The target is an archaeal Roadblock/LAMTOR2 domain-containing protein, or possibly one domain of it: MIERTAEVSQKAVERINKLLKEENYPGNIDILLIDRFGNLVAQRIRYSDIEEAMESTFTLIASCNTISKTFAQGDATECIIRGEKGYIIAVEVEPTILVAAGIPDRQLGIMLQRLRSTAKKIKKIIEEDAMEKVTV

The starting design is a 94-residue minibinder: MRKRPSPRSRRQVEEALAFLRSRGYRLLNRETTDAGNVRLAFRHRRTGDEILIFLHRDPRRPGKIYKLRGDGFALLELVNKSIREAVEELERLQ

The predicted pose of the binder on its target:
């Protein structure tokens, strides 16, 4: 049996990991990027079980999309969860999802802005990767 | 060092590949993580519905199976259930 390749090329994965390193998010924050199948694309996880985080993120996004459509708002683009110890933010970067967890109250606004900015940079990398596969 | 899937997980993968093929699904994606966990994704050839199966090396963590259809999904844990039983139950729910 021939296994199918990942949605994001190895070259793009390397570029995204370099980007996350350069972004230098605070050490108290876990960062995760998964593809649409729940597979790992990139991560800087220090405080969470990576396998459980990947599965939980996949389930979260499926649920968010369902509820957003139920209320006629289309697909979910962002999700913000306030837990007892901090915030989790998930941002769509089609076909991937970027998650940051462990965000304290005082950092929420700044971190949301940073995550949206990082998501745009990741989207550009993914789009460039897709163009290289199709470029004439 | 990368861990291998458990013997139980390997048997479950074989069951899933055989059974879902017989139900009209094709394999889209198969990955094994560094922890020895397995992720499978299938798509039904006629309906486009997707089945995703997450299997864990740790026997204390039950596997998970999702069925995605249009704007909704269903999720079952593989507790005292075969892959076949879980797929049949998910198909009845939708």
């Amino acid at each position: 049996m021939i296994e199918r390749t990942a949605e994001v090329s190895q070259k793009a994965v390397e570029r995204i990991n370099k980007l996350l390193k350069e972004e230098n998010y605070p050490g108290n924050i876990d960062i995760l990027l998964i593809d649409r199948f729940g597979n790992l694309v990139a991560q800087r996880i220090r405080y969470s079980d990576i396998e459980e985080a990947m599965e939980s993120t996949f389930t979260l996004i499926a649920s968010c999309n369902t509820i957003s459509k139920t209320f006629a708002q289309g697909d979910a683009t962002e999700c913000i969860i306030r837990g007892e110890k901090g915030y989790i933010i998930a941002v769509e970067v089609e076909p991937t999802i970027l998650v940051a967890a462990g965000i304290p109250d005082r950092q929420l606004g700044i971190m949301l802005q940073r995550l949206r900015s990082t998501a745009k940079k990741i989207k550009k990398i993914i789009e460039e990767d897709a163009m290289e596969k199709v470029t004439v | 060092m990368r861990k291998r899937p458990s013997p139980r997980s390997r048997r479950q993968v074989e069951e899933a590949l055989a059974f879902l093929r017989s139900r009209g699904y094709r394999l889209l994606n198969r990955e094994t993580t560094d922890a020895g966990n397995v992720r499978l994704a299938f798509r039904h050839r006629r309906t486009g519905d997707e089945i995703l199966i997450f299997l864990h090396r740790d026997p204390r963590r039950p596997g998970k199976i999702y069925k995605l259809r249009g704007d909704g999904f269903a999720l079952l844990e593989l507790v005292n259930k075969s892959i076949r039983e879980a797929v049949e139950e998910l198909e009845r729910l939708q």

The site spans a target loop bearing R36, F37 and N39 and a helical surface running from acidic E51, E52 and E55 to F58, T59, A62 and S63. The binder faces it with five strands and their loops. All structures and effects here are computed, and none has been confirmed by experiment.

## Candidate 1: N29→K

Binder N29, on the first strand, rests against target F37 and hydrogen-bonds to target N39. With lysine here, the modelled interface deteriorates. K29 keeps F37 and forms a salt bridge with target D35, but both it and binder E31 lose touch with N39. A short polar side chain may suit this spot better.

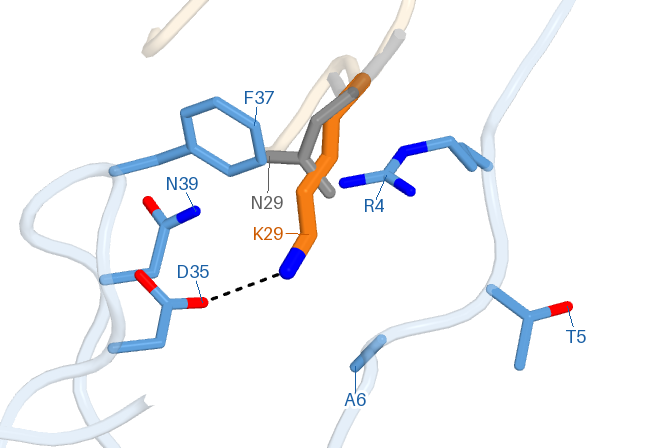
N29→K beside target D35, F37 and N39, with the old side chain gray, the new one orange and target residues blue. In every panel, a dashed line is a polar contact in that particular model; the discussion ignores those that don't recur across predictions.

## Candidate 2: L52→F

On the third strand, binder L52 touches target F37 and F58. Phenylalanine is predicted to be advantageous and is carried forward. It has the same partners, so the larger ring probably fills the space between these aromatics more fully, outweighing a lost salt bridge from binder R39 to target E55.

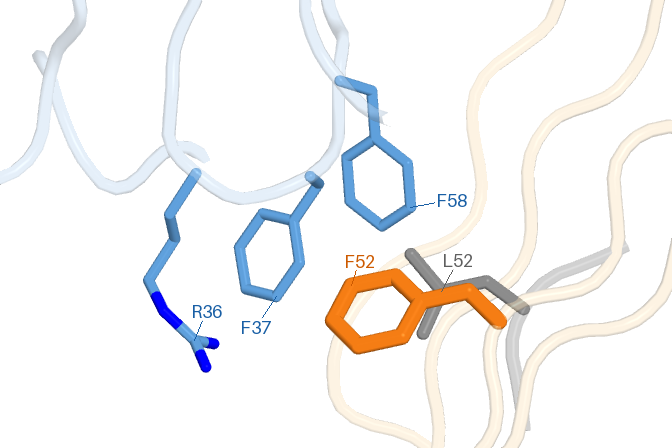
L52→F with target F37 and F58.

## Candidate 3: Y66→L

Binder Y66, on the fourth strand, lies against target F58 and T59 and hydrogen-bonds to T59. Leucine is expected to hurt badly, and the binder can no longer be placed reliably. Losing both the ring and its hydroxyl plausibly removes an anchor on the helix.

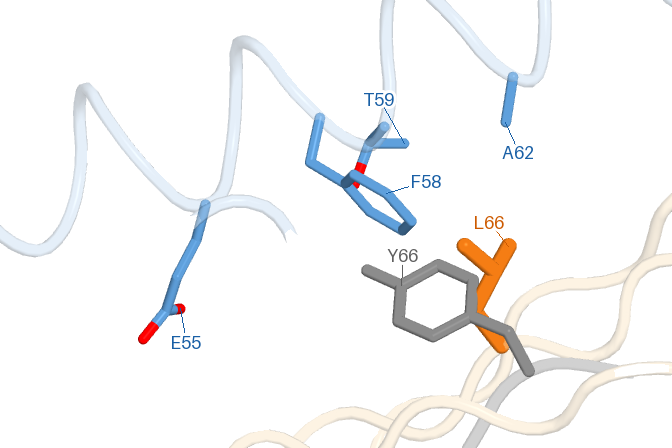
Y66→L near target F58 and T59.

## Candidate 4: F73→V

From the fifth strand, binder F73 covers target A62 and S63. Valine is predicted to be damaging. It reaches A62 but not S63, suggesting that these small residues leave room that takes a large side chain to fill.

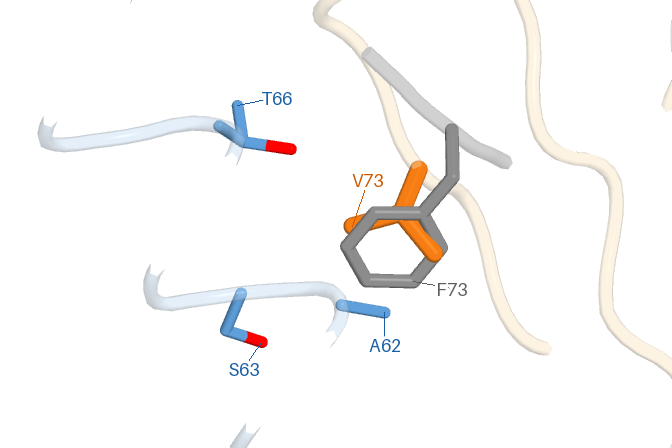
F73→V opposite target A62 and S63.

## Candidate 5: F73→I

Isoleucine now replaces the same binder ring over target A62 and S63. The modelled interface deteriorates relative to the best design so far. Again only A62 stays in contact, so a branched aliphatic group seems a poor substitute for the broad, flat ring.

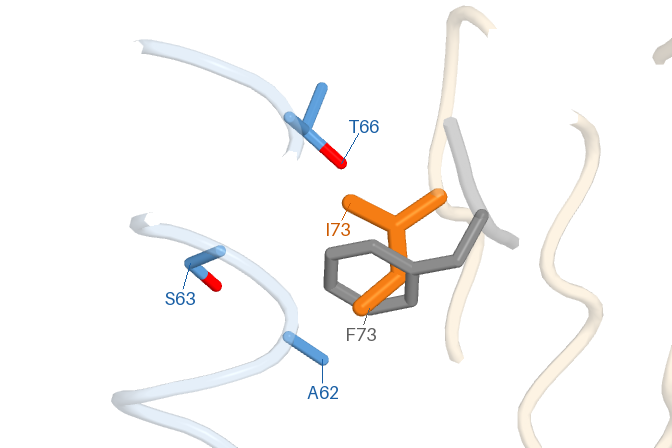
F73→I with target A62 and S63.

## Candidate 6: A41→I

Binder A41, on the second strand, sits against target F37. Isoleucine is predicted to be severely damaging. No dependable bound arrangement emerges, perhaps because F37 approaches the sheet too closely to admit much more than a methyl group.

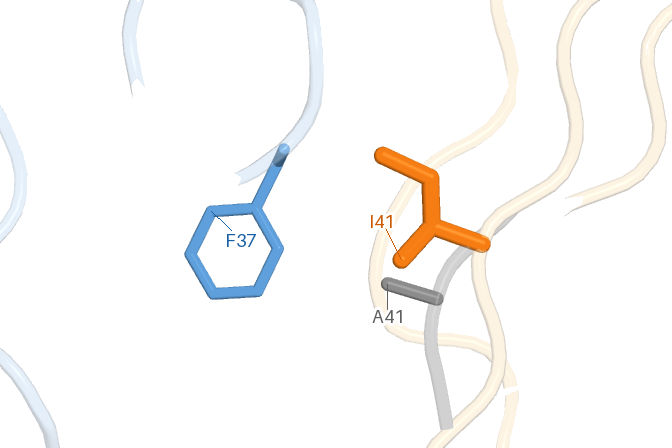
A41→I next to target F37.

## Candidate 7: E31→R and T33→S

On the first strand, binder E31 touches target N39, while T33 touches and hydrogen-bonds to target E51. Together the changes are expected to help, and both join the best design so far. R31 keeps N39 and adds a salt bridge to target E7, and S33 retains the bond to E51. Positive charge may suit these acidic surroundings, but neither change can be credited separately.

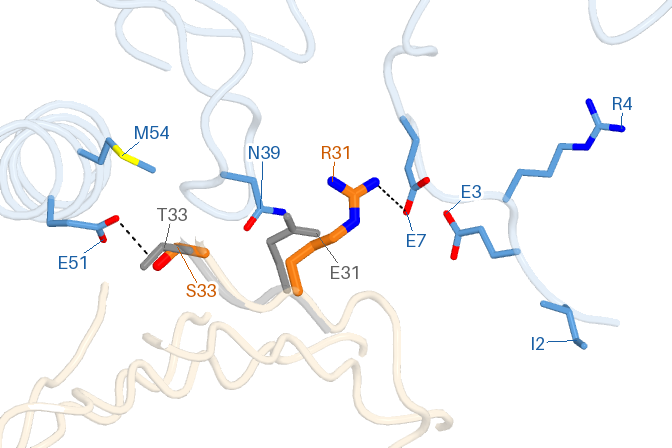
E31→R and T33→S among target E7, N39 and E51.

## Candidate 8: Y66→W

Tryptophan takes the place of the binder tyrosine that contacts target F58 and bonds to T59. The modelled interface deteriorates sharply. W66 still bonds to T59 and lies against F58 and now E55, but binder S33 and A35 lose target E51, and binder N29 loses a hydrogen bond to target E7. The bulkier ring may shift the whole sheet. Since leucine also fares badly, the position appears to need tyrosine's particular size and shape.

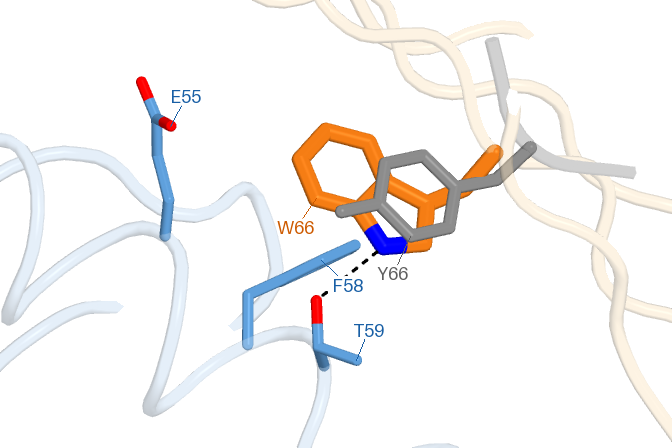
Y66→W against target E55, F58 and T59.

## Candidate 9: R26→K

Binder R26, on the first strand, lies against target E3 and forms a salt bridge with it. Lysine is predicted to be tolerated, with about the same result, and is not adopted. K26 has no lasting target contact, so this bridge probably contributes little.

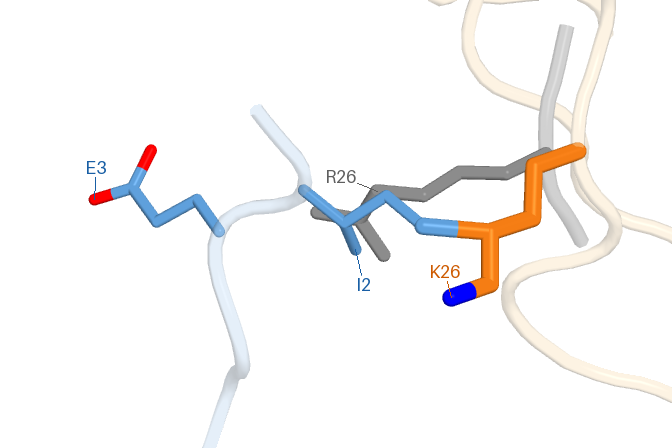
R26→K near target I2 and E3.

## Candidate 10: F54→D and G72→H

Binder F54, on the third strand, contacts target E55 and F58, while G72 on the fifth only grazes target T66. The pair is expected to hurt greatly and leaves the binder's placement uncertain. Aspartate could repel E55, and histidine could crowd the space that glycine leaves open. Either or both may be responsible.

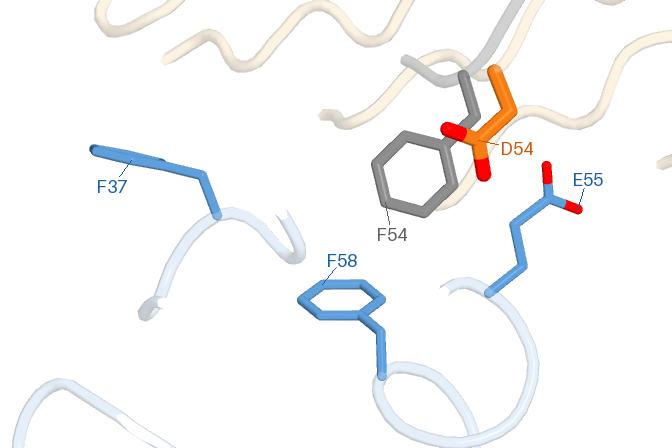
F54→D with target F37, E55 and F58.

## Candidate 11: E50→N

On the third strand, binder E50 forms a salt bridge with target R36. Asparagine is predicted to be damaging. Shorter and uncharged, it finds no consistent partner, which suggests the charge pairing matters. The acid may also offset repulsion between target R36 and nearby binder R43.

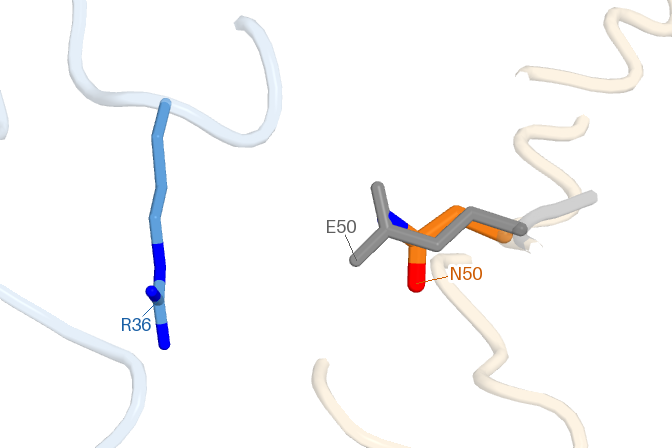
E50→N facing target R36.

## Candidate 12: R39→E and F73→L

Binder R39, on the second strand, lies along target G38 and N39, hydrogen-bonds to the G38 backbone and forms a salt bridge with E51. Binder F73 covers target A62 and S63. With both replaced, the modelled interface deteriorates drastically, and no credible complex results. Glutamate would put like charges together at E51, and leucine removes a ring that earlier candidates favor, so the cause cannot be assigned to just one.

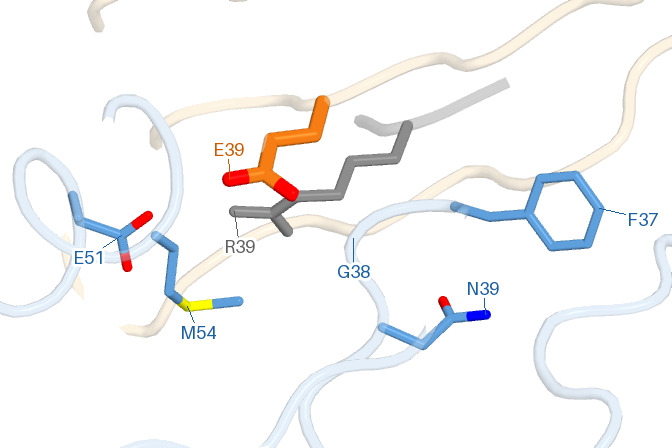
R39→E beside target G38, N39 and E51.

## Candidate 13: R39→F

Here binder R39 alone changes, from the arginine linking target G38, N39 and E51 to phenylalanine. This is expected to hurt considerably. The ring meets target F37 and G38 but offers neither the backbone hydrogen bond nor the salt bridge, and binder A35 and N37 also lose target E51. Nonpolar contact apparently cannot replace arginine's polar network.

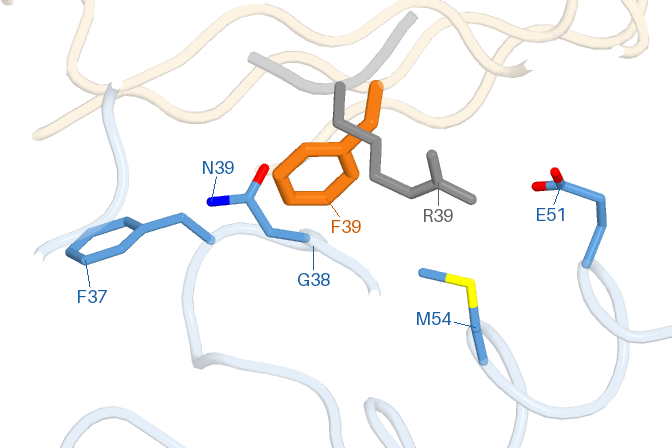
R39→F among target F37, G38, N39 and E51.

## Candidate 14: F54→I

Isoleucine replaces binder F54, whose ring touches target E55 and F58. The modelled interface improves, and this becomes the best design so far. I54 keeps E55 but gives up F58, so the contacts do not explain the gain. Isoleucine's preference for strands, or an easier fit beside binder F52, may contribute.

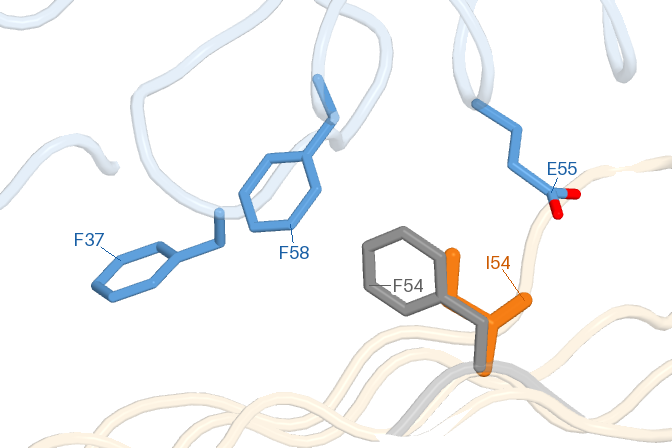
F54→I near target E55 and F58.

## Candidate 15: N29→S and R30→E

Binder N29 touches target F37 and hydrogen-bonds to target E7 and N39, while its strand neighbor R30 has no regular target partner. The combination is predicted to be tolerated, making little difference, and is not kept. S29 loses E7 but retains F37 and the N39 bond, and E30 also stays unengaged. Unlike lysine, serine preserves the link to N39, which may be the more useful one.

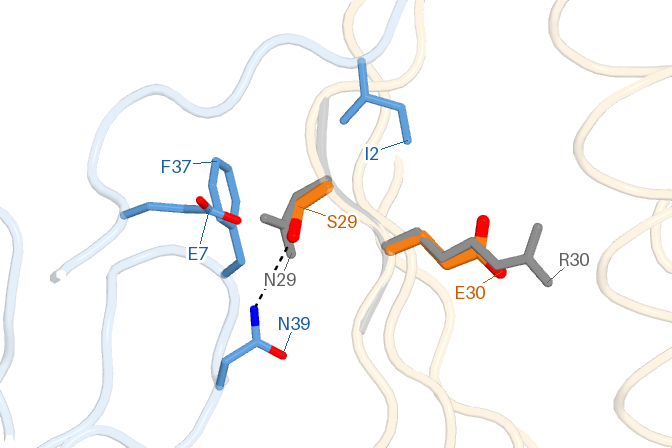
N29→S and R30→E with target E7, F37 and N39.

## Candidate 16: R39→I and Y66→V

Binder R39 engages target G38, N39 and E51, and binder Y66 engages target F58 and T59. Changing both is predicted to be highly damaging, with no trustworthy placement of the binder. Neither new side chain can hydrogen-bond. The result agrees with other changes at both positions, though their shares cannot be separated.

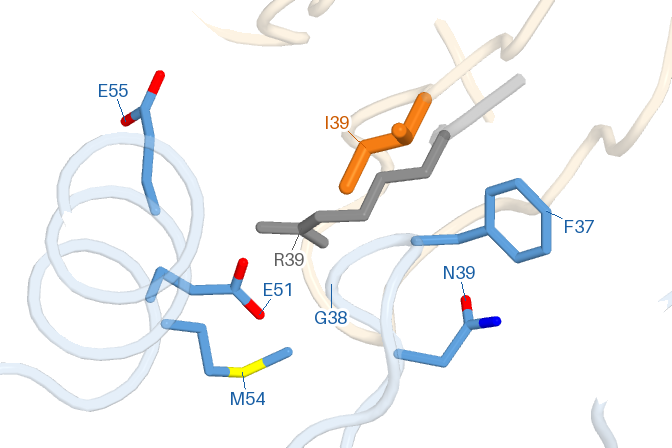
R39→I near target G38, N39 and E51.

## Candidate 17: L28→H

Binder L28, on the first strand, rests on target F37. Histidine is expected to hurt. It still touches F37, so no lost partner accounts for the result, but its more polar ring may be a poorer cover for that greasy surface.

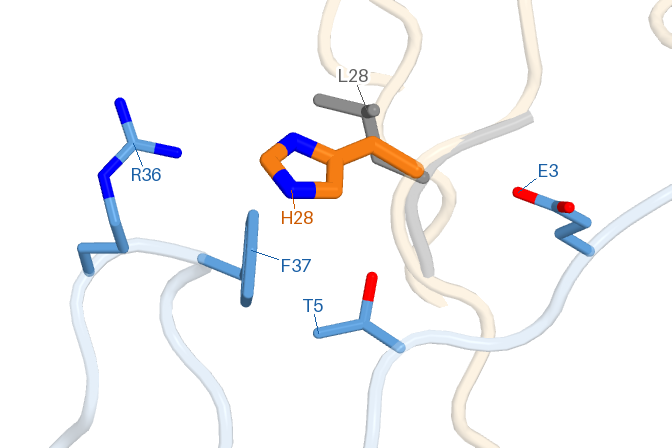
L28→H beside target F37.

## The resulting design

The best design overall is candidate 14, which carries E31→R, T33→S, L52→F and F54→I: MRKRPSPRSRRQVEEALAFLRSRGYRLLNRRTSDAGNVRLAFRHRRTGDEIFIILHRDPRRPGKIYKLRGDGFALLELVNKSIREAVEELERLQ

Its interface is confidently modelled and is predicted to be far better than that of the starting design.

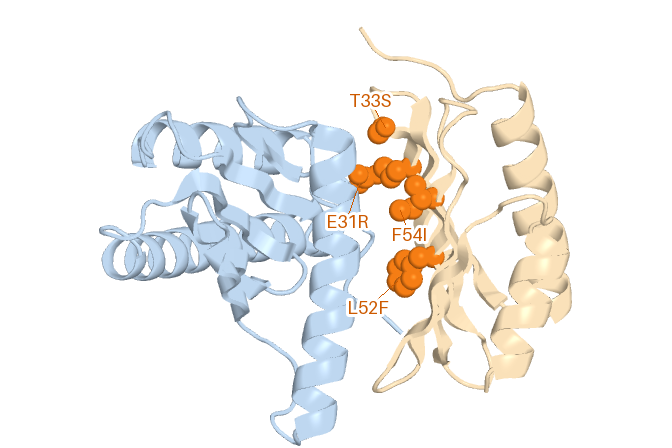
The final complex, with the target pale blue, the binder pale orange and the side chains that differ from the start as orange spheres.

## What this target wants

The predictions favor a closely fitted nonpolar center around target F37 and F58, with leucine at binder position 28, a small alanine at 41 and phenylalanine at 52. Isoleucine is preferred to phenylalanine at 54. Along the target helix, they favor binder Y66 against F58 and T59, and binder F73 across A62 and S63.

Around that center, the favored polar partners are binder R39 for target E51 and the G38 backbone, binder E50 for target R36, and a short hydrogen-bonding residue at binder 29 for target N39. Binder R31 and S33 are supported only as a pair. Binder positions 26 and 30 look more forgiving, though 30 changes only alongside 29.

On the binder, the predictions argue against bulk at 41, histidine at 28, lysine at 29, smaller aliphatic residues at 73, losing the charge at 39 or 50, and either shrinking or enlarging Y66. Acids facing target E51 or E55 also look risky, although they appear only in combined changes.